Side-chain replacements in a minibinder against an Xcc1710-like protein

The target is an Xcc1710-like domain-containing protein from Acidithiobacillus.

Target sequence: MKLHLQRDAHRNVIHAYGPQGIVIHGENYGQGLLVGAEWLHSPWGPEHADALEFSHFDEVVTRRPDIVLLGTGKHLHFPLELLRALRAAGLAVEVMDTSAACRTYNILLAEDRMVIAALLPPLA

Starting binder sequence: MKEEIRKRIRKILEFYIKLGGTPRGAYLFFLSEMQDAVEDEEKYKNFLEVYEEVGGESSDLREVYEFAKKNKEEFEKLMEEAYKEILQ

Predicted complex (target, then binder):
């Protein structure tokens, strides 16, 4: 699925996502990805949601976003103990599969929220 | 029927908030996952499985899904209504 960019060309808007990865500013990211409005880090995280650990979110904690979207890959995973730990550390974290997280990230970015998306690959 | 579906939507959103989600996050999560679920039965089954695993009432999700499949635009209106009720 492709998401059309209609706004500030400097911000990291997710233009498309699918089997090959996530497209931002014409670049395809096939591995895990941390993305915010003006910065991006890839590769990020494990290959699968079952291997997610608190330490994968150290950079996110430091940046103190308004909201964190965790994209768990192709399928929804709800790592309840990890989420509780992240929320106890002060993160407003929401979990989705990666496709849903990509769409939600763009919505929150357009609302001028300080959002960070922590995205496992769409096929993971 | 619309009133019953809206109540079930509200229960689902409130359940997610009790798990630690924000009202806005719960709304966006449920909207986005359901938009995919109504177009992809595999995604629906995965969503239902996870919802049951975390202790959600599966009948609530099942009834909302069946309604949303047939009434996509009305489902989205009811989502907004339930969300606004939570914010009051």
């Amino acid at each position: 699925m492709k998401l059309h960019l209609q706004r500030d060309a400097h911000r990291n808007v997710i233009h498309a996502y699918g089997p090959q990865g996530i497209v931002i500013h014409g670049e395809n990211y096939g591995q895990g990805l941390l993305v915010g409005a003006e910065w991006l880090h890839s590769p990020w995280g494990p290959e699968h949601a079952d291997a997610l650990e608190f330490s994968h979110f150290d950079e996110v904690v430091t940046r103190r976003p308004d909201i964190v979207l965790l994209g768990t890959g192709k399928h929804l995973h709800f790592p309840l103990e990890l989420l509780r730990a992240l929320r106890a550390a002060g993160l407003a974290v929401e979990v989705m599969d990666t496709s849903a997280a990509c769409r939600t990230y763009n919505i929150l970015l357009a609302e001028d929220r300080m959002v960070i998306a922590a995205l496992l690959p769409p096929l993971a | 029927m619309k009133e019953e579906i809206r109540k079930r939507i509200r229960k689902i959103l409130e359940f997610y908030i009790k798990l630690g989600g924000t009202p806005r996050g719960a709304y966006l999560f449920f909207l986005s996952e359901m938009q995919d679920a109504v177009e992809d039965e595999e995604k629906y089954k995965n969503f239902l499985e996870v919802y049951e695993e975390v202790g959600g009432e599966s009948s609530d999700l099942r009834e909302v899904y069946e309604f949303a499949k047939k009434n996509k635009e009305e489902f989205e209106k009811l989502m907004e209504e339930a969300y606004k009720e939570i914010l009051q």

All structures and binding changes described here are computed, not measured in the laboratory.

Were the binder to take on Gly21→Thr, the predicted result would be weaker binding. This loop glycine only grazes the target's Arg87 and Glu94. Threonine packs against Glu94, but the loop may need glycine's flexibility more. The starting design remains the template, the best design so far and the basis of the next step.

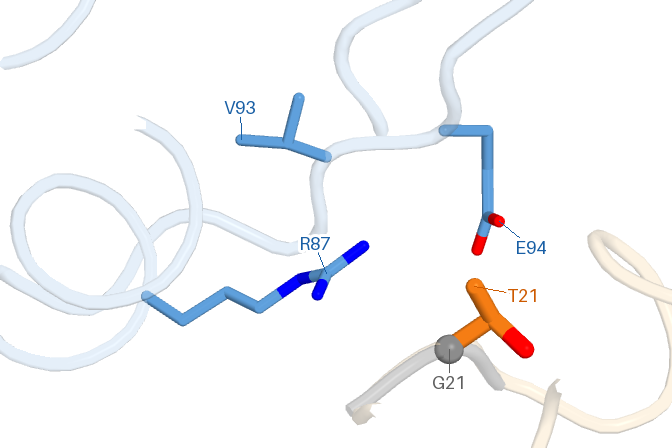
Gly21→Thr beside target Arg87, Val93 and Glu94, with the old side chain gray, the new one orange and target residues blue. Each close-up shows one of several predicted models, with close polar atoms joined by dashes; some don't hold up in repeat predictions, and the text doesn't count them.

Modelling suggests that, upon Gly20→Arg/Phe29→Leu, the binder loses much of its affinity. In the template, the Gly20 backbone hydrogen-bonds to target Arg87, and Phe29 of helix 2 rests on target Leu76, Val95 and Met96. The variant has no reliable placement, and either a constrained loop or a smaller hydrophobic anchor could be responsible.

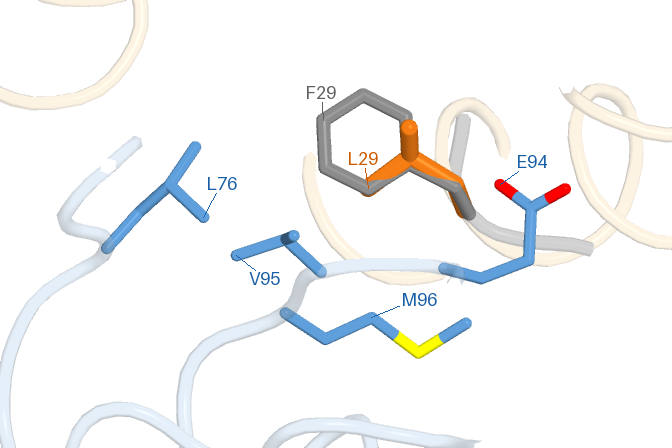
Phe29→Leu with target Leu76, Glu94, Val95 and Met96.

Asn46→Ser, in helix 3, leaves predicted binding essentially unchanged. Serine still touches target His75 but lacks asparagine's hydrogen bond to the target's Leu76 backbone, which therefore seems dispensable. Asn46 stays.

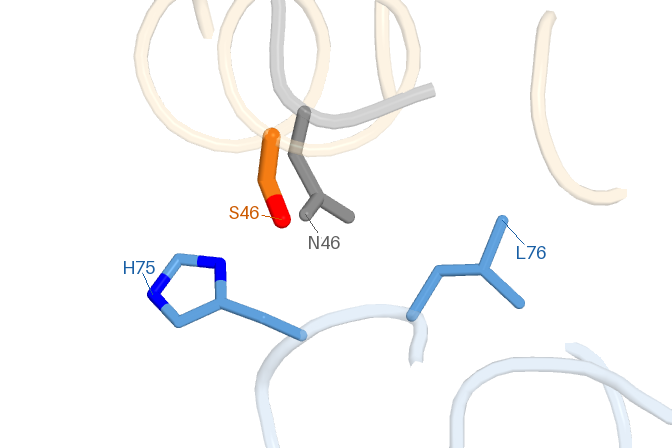
Asn46→Ser with target His75 and Leu76.

With Asp36→Leu, in helix 2, the modelled hold is neither tighter nor looser. Aspartate pairs with target Arg103 but lies near the like-charged Asp97, whereas leucine packs on target Ser99 and Ala100. Hydrogen bonds shift nearby, with Gln35 of the binder now reaching Arg103. Gains and losses apparently cancel, and the template stands.

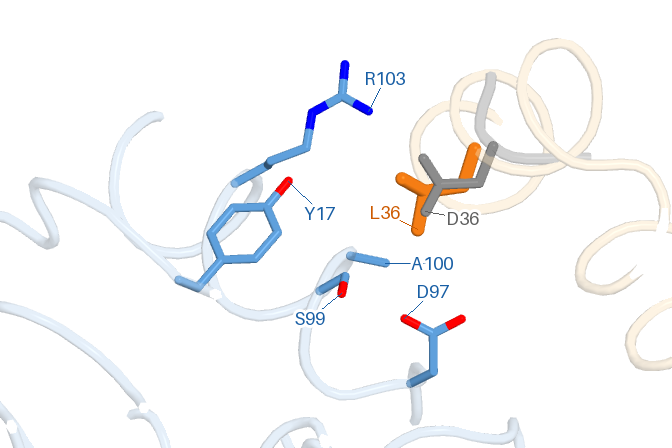
Asp36→Leu with target Tyr17, Asp97, Ser99, Ala100 and Arg103.

Glu33→Arg, also in helix 2, would be expected to cause a large loss of binding. Glutamate hydrogen-bonds to the backbone of target Asp97 despite their like charges. Arginine forms a salt bridge with Asp97 instead, but binder Thr22 loses a hydrogen bond to target Glu94, and Ser32 loses contacts with target Ala100 and Arg103. The backbone bond may matter more than matching charges.

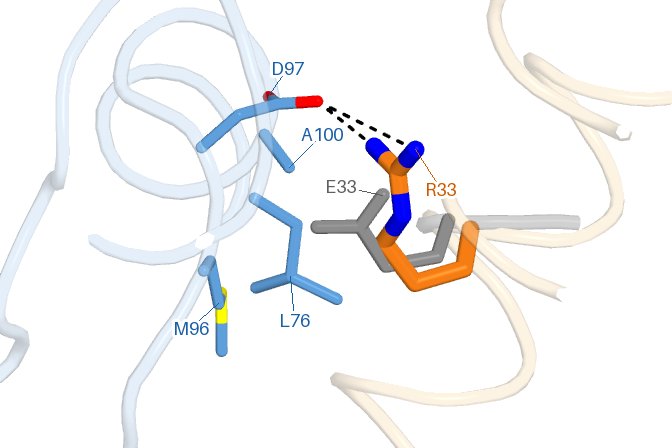
Glu33→Arg with target Leu76, Met96, Asp97 and Ala100.

Upon Gly21→Asp, modelled affinity falls sharply. Unlike glycine, aspartate forms a salt bridge with target Arg87, but it also presses against the target's acidic Glu94, and the binder's Gly20 loses its backbone bond to Arg87. Together with the threonine result, this suggests that the loop accommodates a side chain here poorly.

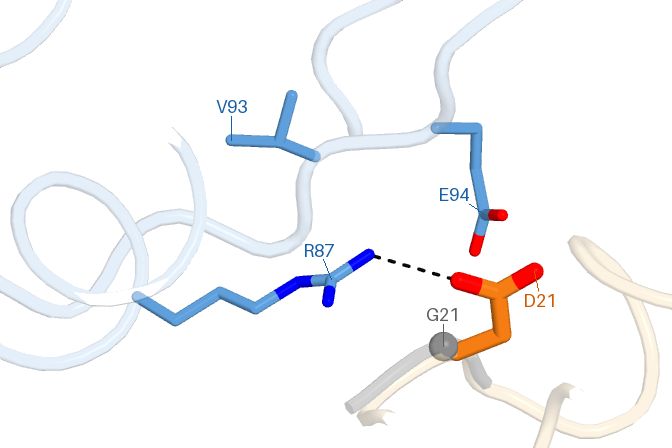
Gly21→Asp with target Arg87, Val93 and Glu94.

Leu28→Ala/Asn46→Pro greatly weakens predicted binding. Leu28, in helix 2, normally covers target Thr104, Ile107 and Leu108, while Asn46 meets target His75 and Leu76. No dependable complex emerges. Alanine removes hydrophobic surface and proline may distort helix 3, but their effects cannot be separated.

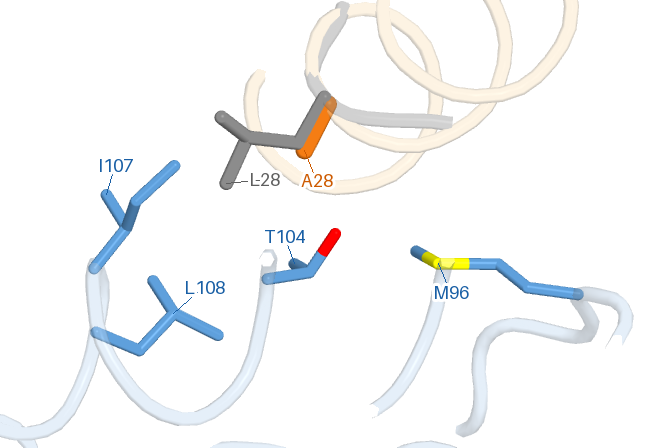
Leu28→Ala, laid onto the earlier design's pose, with target Met96, Thr104, Ile107 and Leu108.

The next replacement is Val50→Tyr, in helix 3, and the computed hold is looser. Valine packs on target Leu76 and Phe78. Tyrosine leaves Phe78, lies against His75 and Leu76, and takes over the bond to the Leu76 backbone from binder Asn46. The Ser32 backbone also loses its bond to target Arg103. The ring is probably too bulky for this spot.

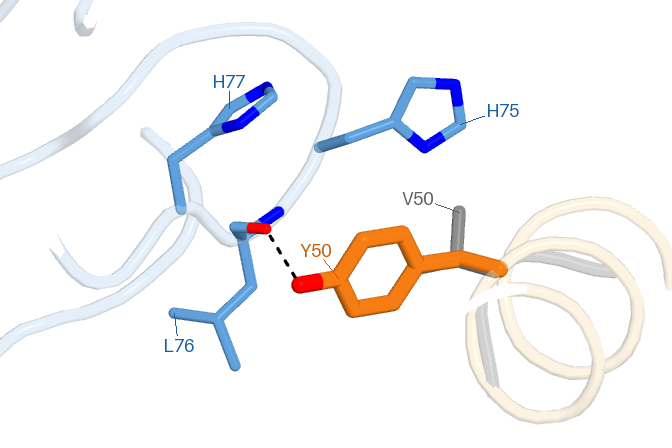
Val50→Tyr, with the old binder laid onto the new pose, beside target His75, Leu76 and His77.

Were the binder to adopt Arg24→Tyr, in helix 2, predicted binding would improve. Arginine offers a salt bridge to target Glu111. Tyrosine hydrogen-bonds to that same residue and also packs against it and the target's Leu108 and Arg113, plausibly burying more surface while keeping a polar link. This variant becomes the template.

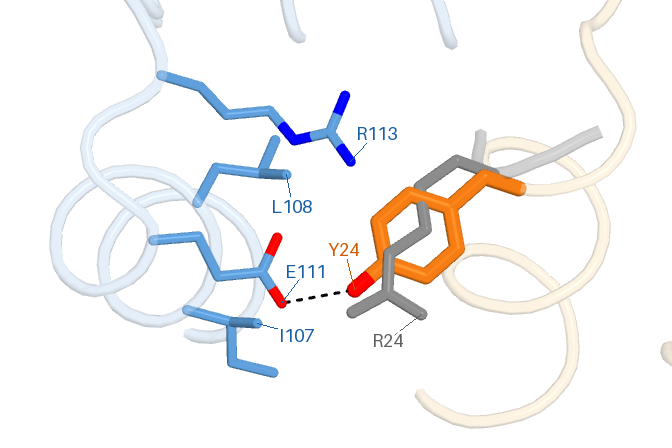
Arg24→Tyr with target Ile107, Leu108, Glu111 and Arg113.

Modelling indicates that, upon Glu33→Lys, affinity drops steeply. The variant cannot be positioned with confidence, so its contacts are unknown. Like arginine, however, lysine cannot accept a hydrogen bond from the target's Asp97 backbone as glutamate can.

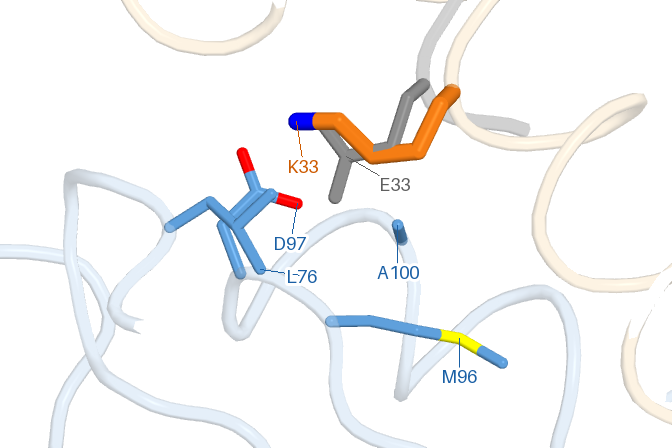
Glu33→Lys with target Leu76, Met96, Asp97 and Ala100.

Glu33→Arg, now on the Tyr24 template, again weakens predicted binding severely. The salt bridge to target Asp97 once more replaces the backbone bond. Although binder Phe29 and Lys43 gain contacts, Tyr16 loses its hydrogen bonds to target Glu94 and Val95, and Thr22 its backbone bond to Glu94. Arginine here seems to unsettle the binder along this target strand.

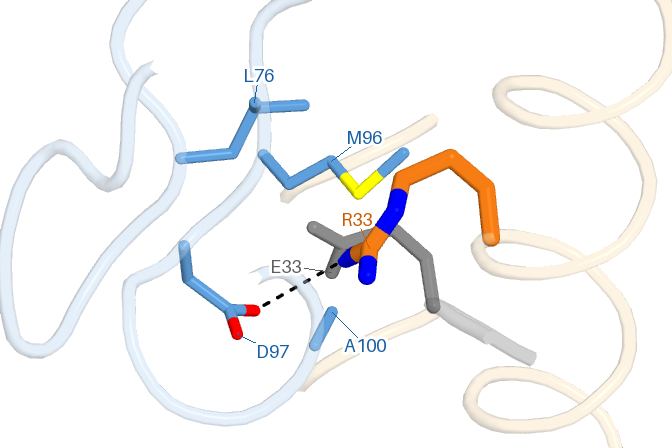
Glu33→Arg on the Tyr24 template, with target Leu76, Met96, Asp97 and Ala100.

With Thr22→Asn/Leu28→Val, the modelled hold is far looser. In the template, loop residue Thr22 bonds to target Glu94 through both backbone and side chain, and Leu28 packs on target Thr104 and Leu108. The variant finds no convincing pose. Shortening Leu28 again accompanies a large loss, although asparagine could equally be the cause.

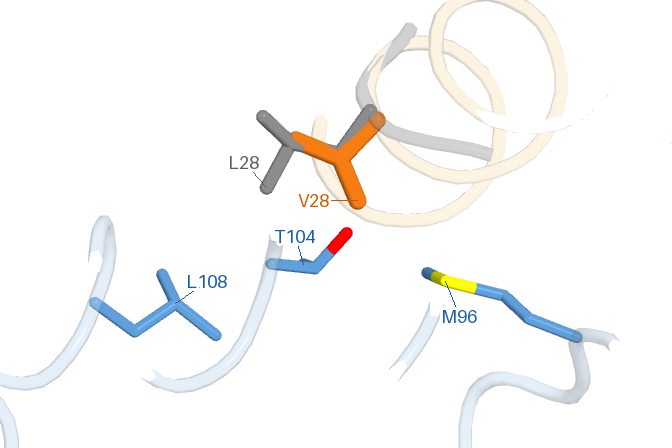
Leu28→Val, laid onto the earlier design's pose, with target Met96, Thr104 and Leu108.

Val54→Ile, in helix 3, would be expected to bring no real change in binding. Isoleucine keeps valine's contact with target Phe78 and extends to Leu80. Binder Leu19 and Phe29 also gain packing, but the loss of Tyr16's hydrogen bonds and of Tyr24's packing on target Glu111 may offset this. Val54 is retained.

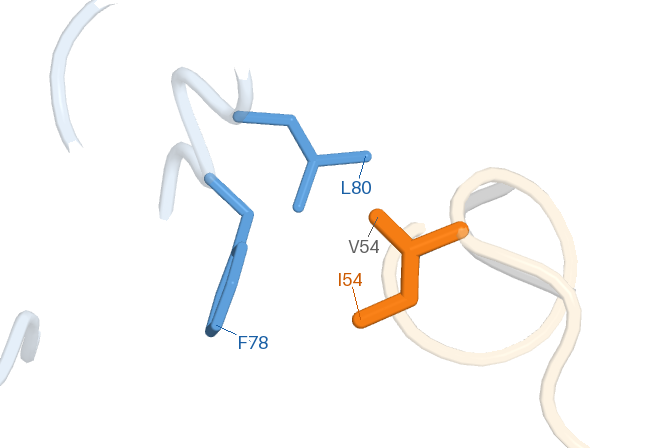
Val54→Ile with target Phe78 and Leu80.

Upon Ser32→Met, in helix 2, the binder gains greatly in predicted affinity. Serine touches target Ala100 and hydrogen-bonds to it and to Arg103. Methionine gives up the side-chain bonds, keeps the backbone bond to Arg103 and packs on both residues. A long nonpolar side chain probably covers this face of the target helix better than a small hydroxyl does. Met32 joins the template.

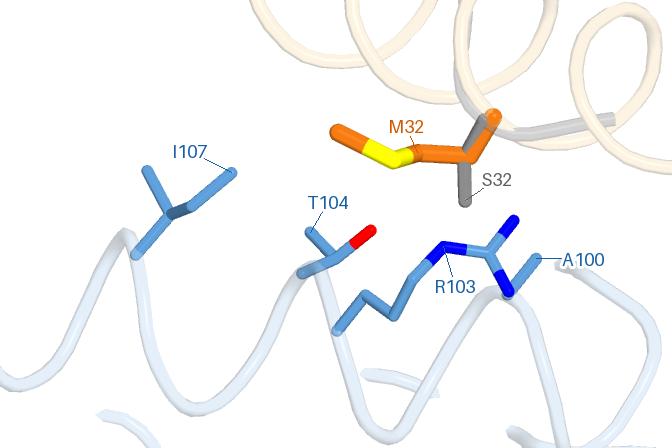
Ser32→Met with target Ala100, Arg103, Thr104 and Ile107.

Thr22→Ser/Gln35→Glu strengthens predicted binding. Serine preserves threonine's hydrogen bonds to target Glu94. In helix 2, glutamine scarcely reaches target Arg103, whereas glutamate forms a salt bridge with it. That pairing is a plausible source of the gain, but neither replacement is tested alone. Both are carried forward.

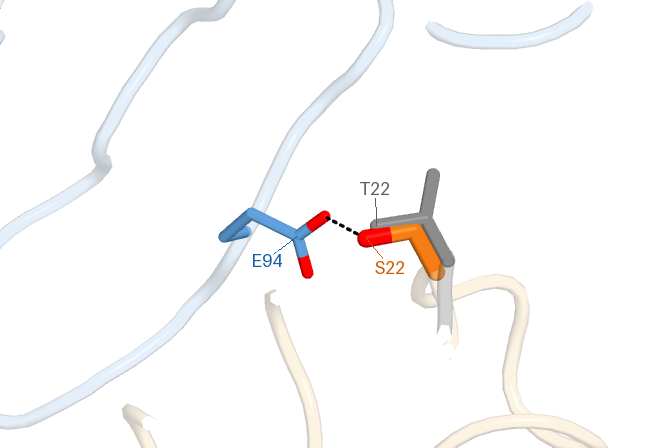
Thr22→Ser with target Glu94.

For Glu42→Arg/Lys43→Val, in helix 3, the computed hold is about the same. Position 42 is peripheral with either side chain. Valine forfeits lysine's salt bridge to target Asp97 and its bond to the target's Lys74 backbone, while binder Glu33 and Asp36 make new contacts that may compensate. The template is unchanged.

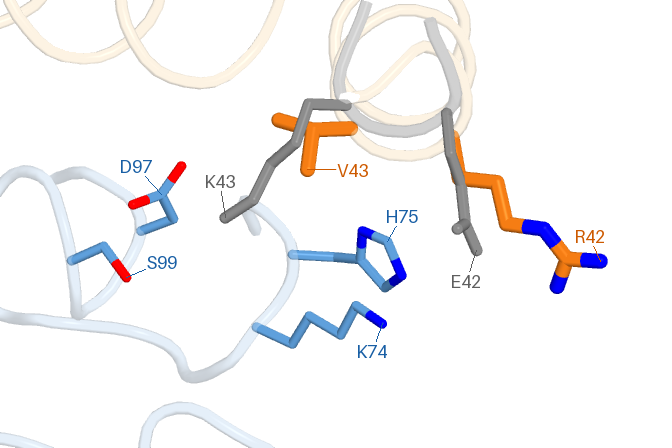
Lys43→Val and Glu42→Arg with target Lys74, His75, Asp97 and Ser99.

Were the binder to take on Tyr24→Phe, the predicted result would be a large loss of binding. Phenylalanine still packs on target Leu108 but loses the hydrogen bond to Glu111 and the packing on Glu111 and Arg113. New contacts from binder Leu19, Asp36 and Lys43 do not make up for this. Only the hydroxyl is removed, so it probably anchors the ring, and Tyr24 stays.

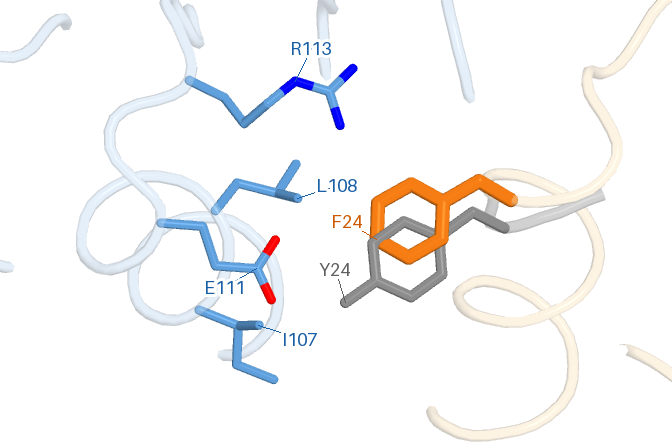
Tyr24→Phe with target Ile107, Leu108, Glu111 and Arg113.

The best design overall carries Thr22→Ser/Arg24→Tyr/Ser32→Met/Gln35→Glu. It has a confidently modelled interface and is predicted to bind far better than the starting design.

Final binder sequence: MKEEIRKRIRKILEFYIKLGGSPYGAYLFFLMEMEDAVEDEEKYKNFLEVYEEVGGESSDLREVYEFAKKNKEEFEKLMEEAYKEILQ

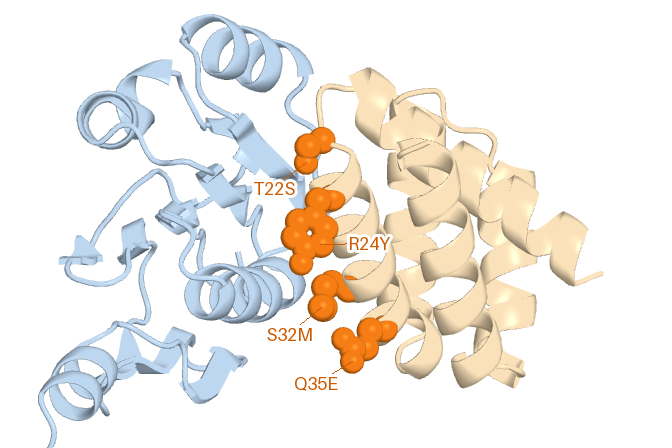
The final complex, with the target pale blue, the binder pale orange and side chains that differ from the start as orange spheres.

Against this target, the predictions favor a binder whose helix 2 combines hydrophobic cover with well-placed polar groups. Position 24 does best with tyrosine, whose ring meets target Leu108 and whose hydroxyl reaches Glu111. Position 32 favors methionine over target Ala100 and Arg103. Position 33 favors glutamate for the target's Asp97 backbone, and glutamate at 35 appears to suit Arg103. Leu28 and Phe29 are worth keeping, although they were shortened only alongside other replacements.

Around this core, the modelled interface places binder Tyr16, Leu19, Phe47, Val50 and Val54 on the hydrophobic patch formed by target Leu76 and Phe78. The loop favors glycine at 21 and works with a small hydroxyl side chain at 22, facing target Glu94. Positions 36, 42, 43, 46 and 54 tolerate some variation, though proline at 46 is suspect. The predictions argue against a positive charge at 33, threonine or aspartate at 21, a bulky ring at 50 and removal of the hydroxyl at 24.